# Designing a minibinder for ribonucleotide reductase subunit beta

The starting design is a 91-residue helical minibinder that lays its first two helices against the beta subunit of ribonucleotide-diphosphate reductase from Oenococcus oeni. All structures and binding outcomes here come from computation, not from measurement.

Target: MADKKNQFTHYDAINWNKVIDPIDKATWEKLTEQFWLDTRIPISNDMKDWRSLGPVEHKLYDHVFGGLTMLDTLQSQDGMASLLDAAVTPHERAVLNNIKFMESVHAKSYSSIFETLDTPAEIDEIFDWASKNEQLQYKAMINRINFIGLI

Starting design: NKLKKRIVEILKMKLESLENMFEVLEVFGSNNDPISDAIEFVFDPPLAVLEIIEEVVEQLYDDPDEFEELREEARRLARKFERFLRRKRRR

Predicted structure:
């Protein structure tokens, strides 16, 4: 008899000493080894250079990181999340969770860059600019080229 | 000029992260299971990031040498994964 309760009767902890596919462990360790945090980027040392930029370069860098913030947010919250349900083993799921977290860290890191380099009003403008193109909020729409041209 | 060098280093770290992600997804998406079905959506945002990085090089033409390596790396990675996606669609 198929037991309808099997999904709730047993759960095992992940055992990293018993991995079905050894590439899952190697990949997890490689991803973690290349982890980076915004707090390790001493961008505040560059304030003199930042203040010397003309308005075109200033806006270019702000919009580049604004676009990356939107895309890494999308990747973390929607892209990698969609793959978690498809994972077959707990080790595969752990690798996907690692990538998902890394993308969320990248998105947060750009906000720390903005906080260091920009005023609150400039930060508001960056996110307002990103939000005005609703097509960019859903993924890399065909407007990717048009988005770059608008900078 | 230290700022431009630091921006390049940040973008290089992003490219390395994207390459690691693509290598994982290439392995996980090599069959026809649900991961393979969803993998194209997962690649669209990273491919757009690579396009943004490449366009930064075009916008900074007064100092292109600082971005030359970055542009070529972004192009290489984009072509690698576009070829992977084409192979999956052909089967």
């Amino acid at each position: 008899m198929a037991d309808k309760k099997n999904q709730f009767t047993h759960y095992d902890a992940i055992n990293w000493n018993k991995v079905i596919d050894p590439i899952d462990k190697a990949t997890w360790e490689k991803l973690t080894e290349q982890f980076w945090l915004d707090t390790r980027i001493p961008i505040s040392n560059d304030m003199k250079d930042w203040r010397s930029l003309g308005p075109v370069e200033h806006k270019l860098y702000d919009h580049v990181f604004g676009g990356l913030t939107m895309l890494d947010t999308l990747q973390s919250q929607d892209g990698m999340a969609s793959l978690l349900d498809a994972a077959v083993t707990p080790h595969e799921r752990a690798v996907l969770n690692n990538i998902k977290f890394m993308e969320s860290v990248h998105a947060k890191s750009y906000s720390s860059i903005f906080e260091t380099l920009d005023t609150p009003a400039e930060i508001d403008e960056i996110f307002d600019w990103a939000s005005k193109n609703e097509q960019l909020q859903y993924k890399a729409m065909i407007n990717r080229i048009n988005f770059i041209g608008l900078i | 000029n230290k700022l431009k060098k630091r921006i390049v280093e940040i973008l290089k770290m992003k490219l390395e992260s994207l390459e690691n992600m693509f290598e994982v997804l290439e392995v996980f998406g090599s069959n026809n299971d649900p991961i393979s079905d969803a993998i194209e959506f997962v690649f669209d945002p990273p491919l757009a990031v690579l396009e943004i990085i490449e366009e930064v090089v075009e916008q900074l033409y007064d100092d292109p040498d600082e971005f030359e390596e970055l542009r070529e790396e972004a192009r290489r990675l984009a072509r690698k994964f576009e070829r992977f996606l084409r192979r999956k669609r052909r089967r």

Helix 1 runs from target D49 and W50, past the acidic D72 and E103, to target V95 and L96. Helix 2 returns along a largely nonpolar surface that includes target L83, L71 and V64.

Each round makes two substitutions in the template, the best design so far, and is compared with it. Substitutions are always in the binder, and target residues are marked as such.

## Helix 1 and the far end of helix 2

Problem 1. What do E51K in helix 2 and L60V in the following loop do?

Solution. Predicted binding is improved, and both enter the template. The smaller V60 keeps touching target Y61 but leaves target L60, while binder I10 gains target I113. Position 51 has no steady contact with either charge. These contacts do not clearly explain the result.

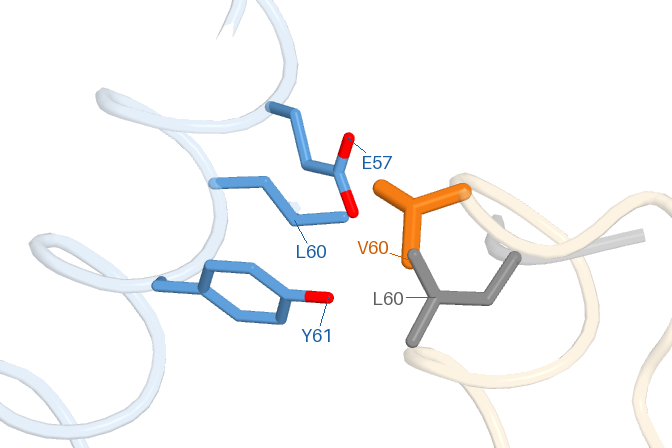
L60V near target E57, L60 and Y61, with the old side chain in gray, the new one in orange and target residues in blue. Dashes in these pictures mark polar contacts in a single prediction; the discussion ignores those that don't recur across predictions.

Problem 2. How does the template respond to N20K in helix 1 and I52V in helix 2?

Solution. The result is a large predicted loss. K20 retains the hydrogen bond to target Q34, but V52, one carbon shorter, loses I52's fit against target V64, G67 and L68. Lost packing is a plausible cause, though the lysine may contribute.

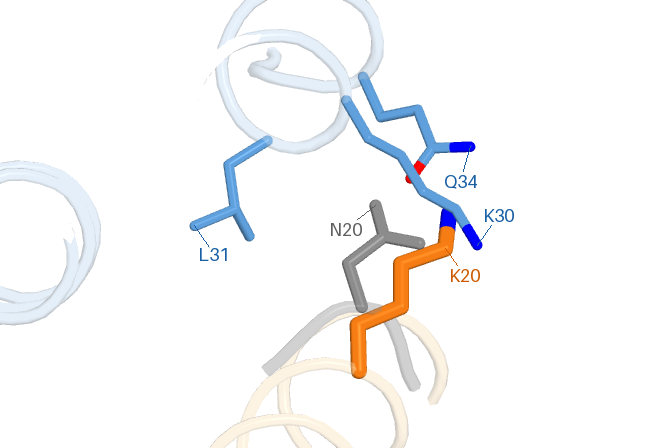
N20K beside target K30, L31 and Q34.

Problem 3. What follows from L3R and K14L, both in helix 1?

Solution. Predicted binding is sharply reduced, and the binder cannot be placed reliably. In the template, L3 rests against target W50 and L53, while K14 forms salt bridges with target D72 and E103. Putting charge on a nonpolar patch and removing it from an acidic one could each be costly.

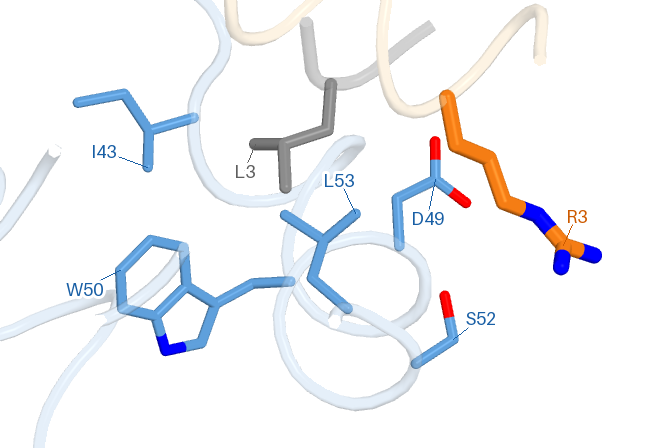
L3R with target D49, W50 and L53.

## Turns and their neighbours

Problem 4. What is the effect of P34E and D44T in helix 2?

Solution. They bring a predicted loss. E34 keeps proline's contact with target A86 but not with target V88, and T44 drops the contact with target N143. Losing proline's rigidity near the start of the helix may also matter.

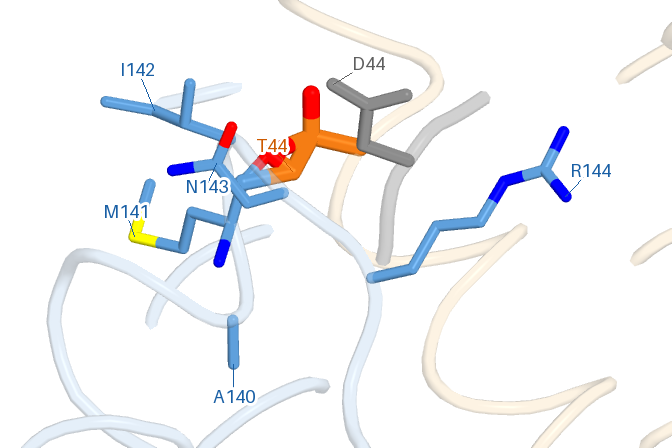
D44T near target I142, N143 and R144.

Problem 5. How do M13Q and F28V in helix 1 fare?

Solution. Predicted binding is greatly reduced. Q13 holds target W36 but loses target I41. The F28 ring lies against target D24, E92, V95 and L96, whereas valine only grazes this patch. Both substitutions remove nonpolar contact, which probably accounts for the drop.

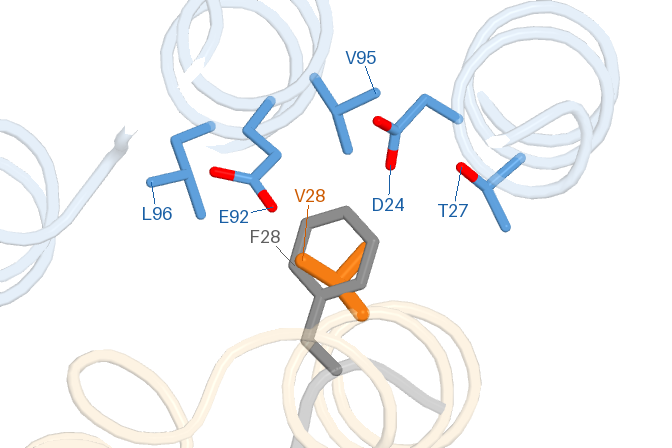
F28V with target D24, T27, E92, V95 and L96.

Problem 6. What happens with I39H in helix 2 and V60Y in the loop after it?

Solution. A large predicted loss follows. I39 brushes target L83 and V60 touches target Y61, but neither replacement finds a steady partner. Rings may fit these sites poorly, although the pairing hides which matters more.

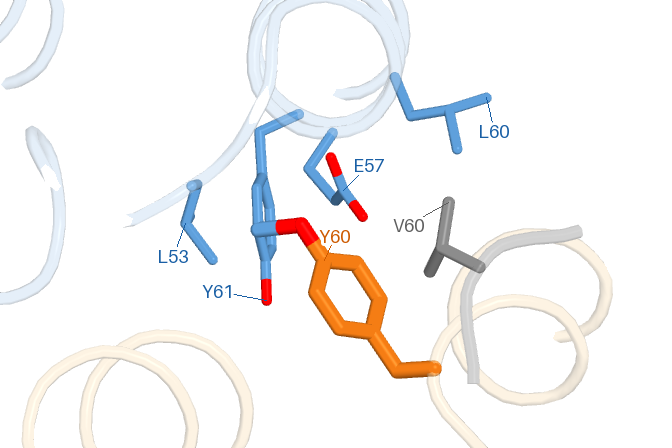
V60Y near target L53, E57, L60 and Y61.

## Around target Q75

Problem 7. What do M21Q in helix 1 and E82R in helix 3 change?

Solution. They give a predicted gain, and both join the template. Q21 keeps methionine's packing on target I99 and adds hydrogen bonds to target Q75 and E103. Its amide seems suited to this partly polar site. Position 82 has no steady contact before or after, though an indirect charge effect is possible.

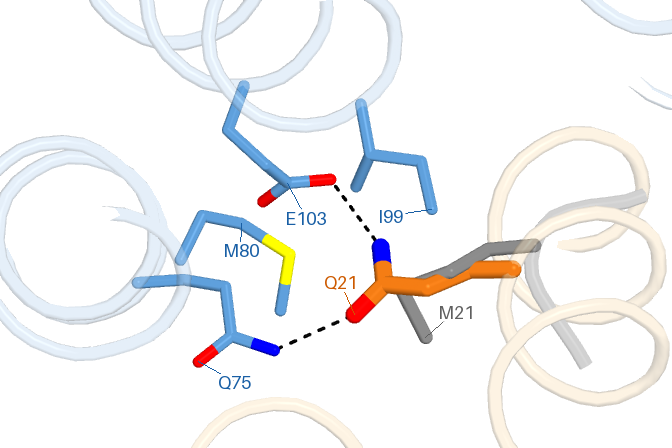
M21Q among target Q75, M80, I99 and E103.

Problem 8. What comes of N31K, in the loop after helix 1, and V42A in helix 2?

Solution. Predicted binding is essentially unchanged, so the template stays. K31 gains salt bridges to target D21, D24 and E92. A42 keeps the backbone hydrogen bond to target Q75 but gives up packing on target G79, M80, L83 and F147. The two effects may cancel.

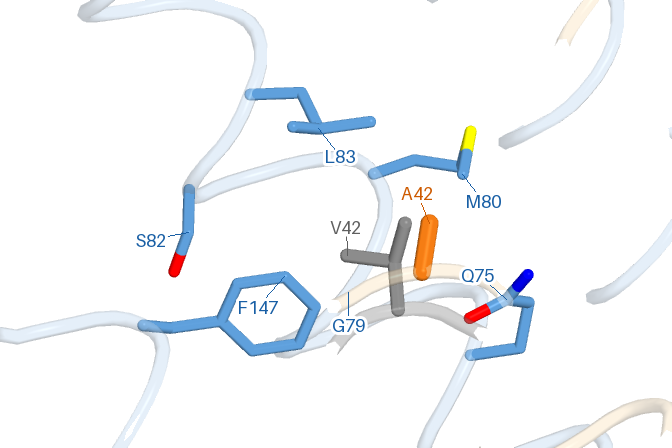
V42A with target Q75, G79, M80, L83 and F147.

Problem 9. How do P45I and V56F in helix 2 compare with the template?

Solution. There is no clear predicted gain or loss, and neither is kept. I45 trades target N143 for target L71 and F147, while F56 adds target Y61 to its contacts with target L60 and V64. Larger nonpolar groups appear to fit without helping.

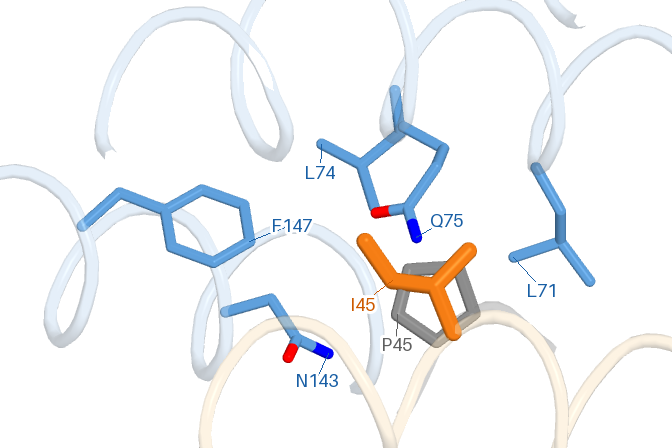
P45I among target L71, L74, Q75, N143 and F147.

## Helix 1 and position 44

Problem 10. What do K14R and N20Q do to helix 1?

Solution. Predicted binding is strongly reduced. R14 still bridges target D72 and E103 and hydrogen-bonds to target H106. Q20 still bonds to target Q34 and also touches target L31. These contacts do not explain the loss, though longer side chains might shift the helix, since binder K4 loses its salt bridge to target E57.

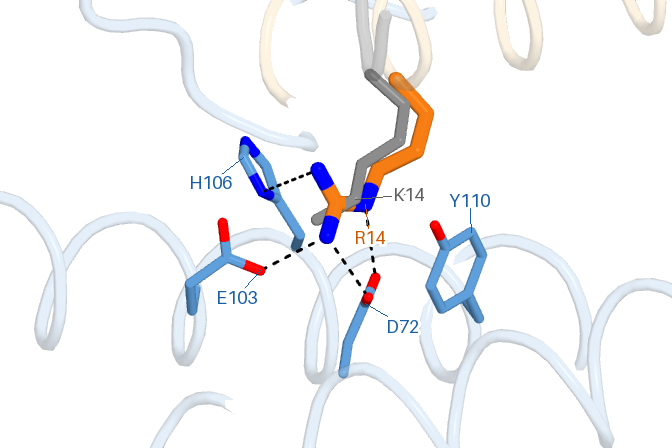
K14R with target D72, E103, H106 and Y110.

Problem 11. What results from D44Q in helix 2 and Y61R in the following loop?

Solution. Predicted binding holds about level, and the template stands. Q44 loses target N143, and binder position 61 has no steady partner either way. The N143 contact therefore looks dispensable, which casts some suspicion on P34E in round 4.

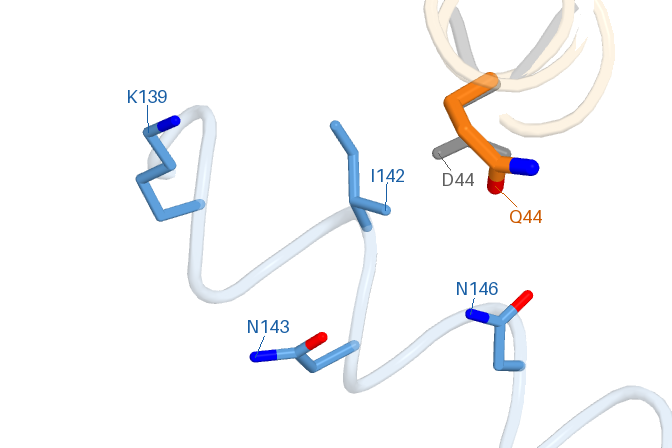
D44Q near target K139, I142, N143 and N146.

Problem 12. How does the design fare with L3A in helix 1 and D44A in helix 2?

Solution. It takes a large predicted loss. A3 still touches target D49 and W50 but loses target D46, L53 and the backbone hydrogen bond to target D49. A44 loses target N143, as Q44 does without evident cost, so shortening L3 is the likelier cause.

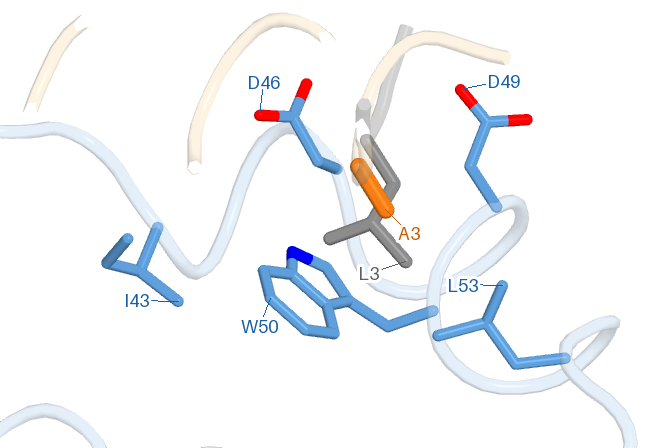
L3A with target I43, D46, D49, W50 and L53.

Problem 13. What is the outcome of K4F and K14S in helix 1?

Solution. Predicted binding is heavily reduced, with no dependable placement of the binder. The template's lysines pair with target E57, D72 and E103, and neither replacement can form a salt bridge. All three substitutions of K14 accompany large predicted losses, suggesting that both charge and shape matter, though none is tested alone.

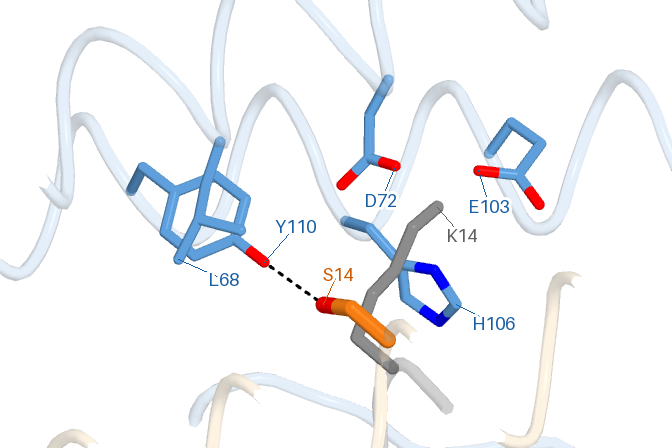
K14S near target D72, E103, H106 and Y110.

## The phenylalanine sites

Problem 14. What happens when F28L in helix 1 is paired with V56F in helix 2?

Solution. The prediction barely moves, so neither is adopted. L28 keeps target L96 and exchanges target E92 for V95, while F56 again reaches target Y61. Position 28 apparently needs no ring, and leucine may supply the reach that valine lacks.

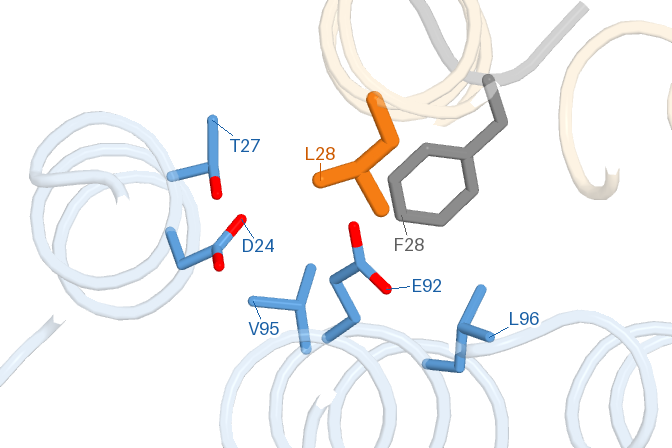
F28L with target E92, V95 and L96.

Problem 15. What do E16Q in helix 1 and F41R in helix 2 bring?

Solution. Predicted binding is about the same, and the template is retained. Q16 settles more closely against target Q34. R41 gives up the ring's contacts with target N146, F147 and L150 and only skims target N143. That patch may be optional, or new contacts from binder F28 to target A86 and A87 may compensate.

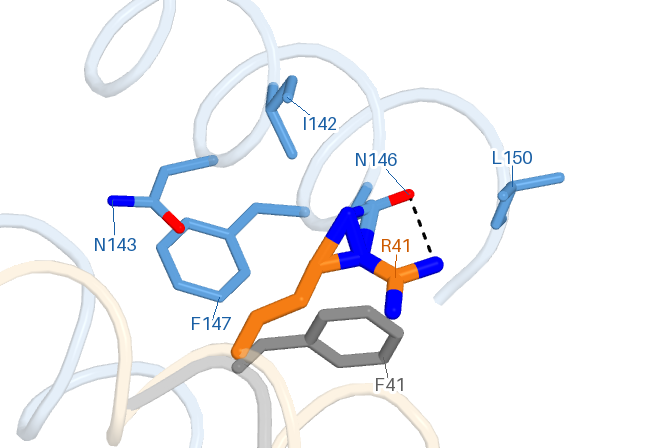
F41R near target N143, N146, F147 and L150.

Problem 16. What follows from F28P in helix 1 and I39V in helix 2?

Solution. The pair produces a large predicted loss. P28 loses target E92 and L96, V39 loses target L83, and neither finds another steady partner. Both are shorter than the residues they replace, and proline may also distort the end of the helix.

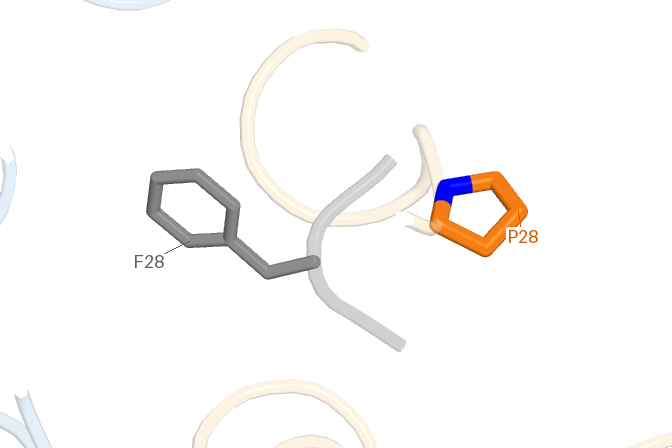
F28P, with the old binder laid onto the new pose and no target residue close enough to draw.

## What the target asks of a binder

The best design is that of round 7, carrying M21Q, E51K, L60V and E82R. Its predicted binding is greatly improved over the start, and its interface is modelled with confidence.

Final design: NKLKKRIVEILKMKLESLENQFEVLEVFGSNNDPISDAIEFVFDPPLAVLKIIEEVVEQVYDDPDEFEELREEARRLARKFRRFLRRKRRR

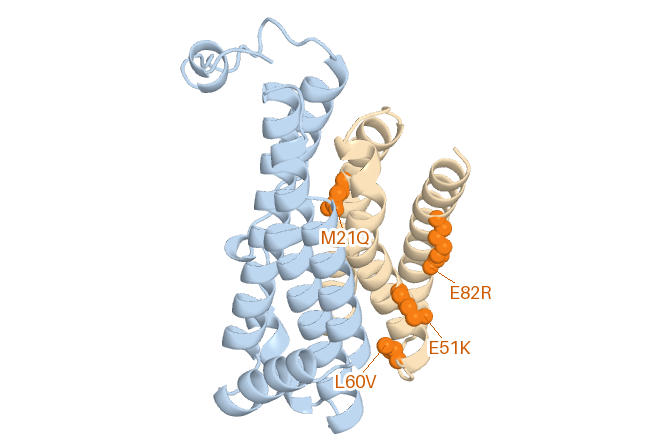
The final complex, with the target in pale blue, the binder in pale orange and the side chains that differ from the start as orange spheres.

Because substitutions come in pairs, each preference is an inference. In helix 1, the predictions favor leucine at 3 against target W50 and L53, lysine at 14 between target D72 and E103, and glutamine at 21 bonding to target Q75 and E103. Position 28 suits phenylalanine or leucine against target L96. In helix 2, they favor isoleucine at 39 against target L83 and at 52 against target V64, G67 and L68, with valine at 60 in the loop beyond.

Positions 41, 45 and 56 appear more tolerant, as does 44 for glutamine. The predictions argue against shortening the nonpolar side chains at 3, 28, 39 and 52, lengthening N20, or replacing K14, even with arginine.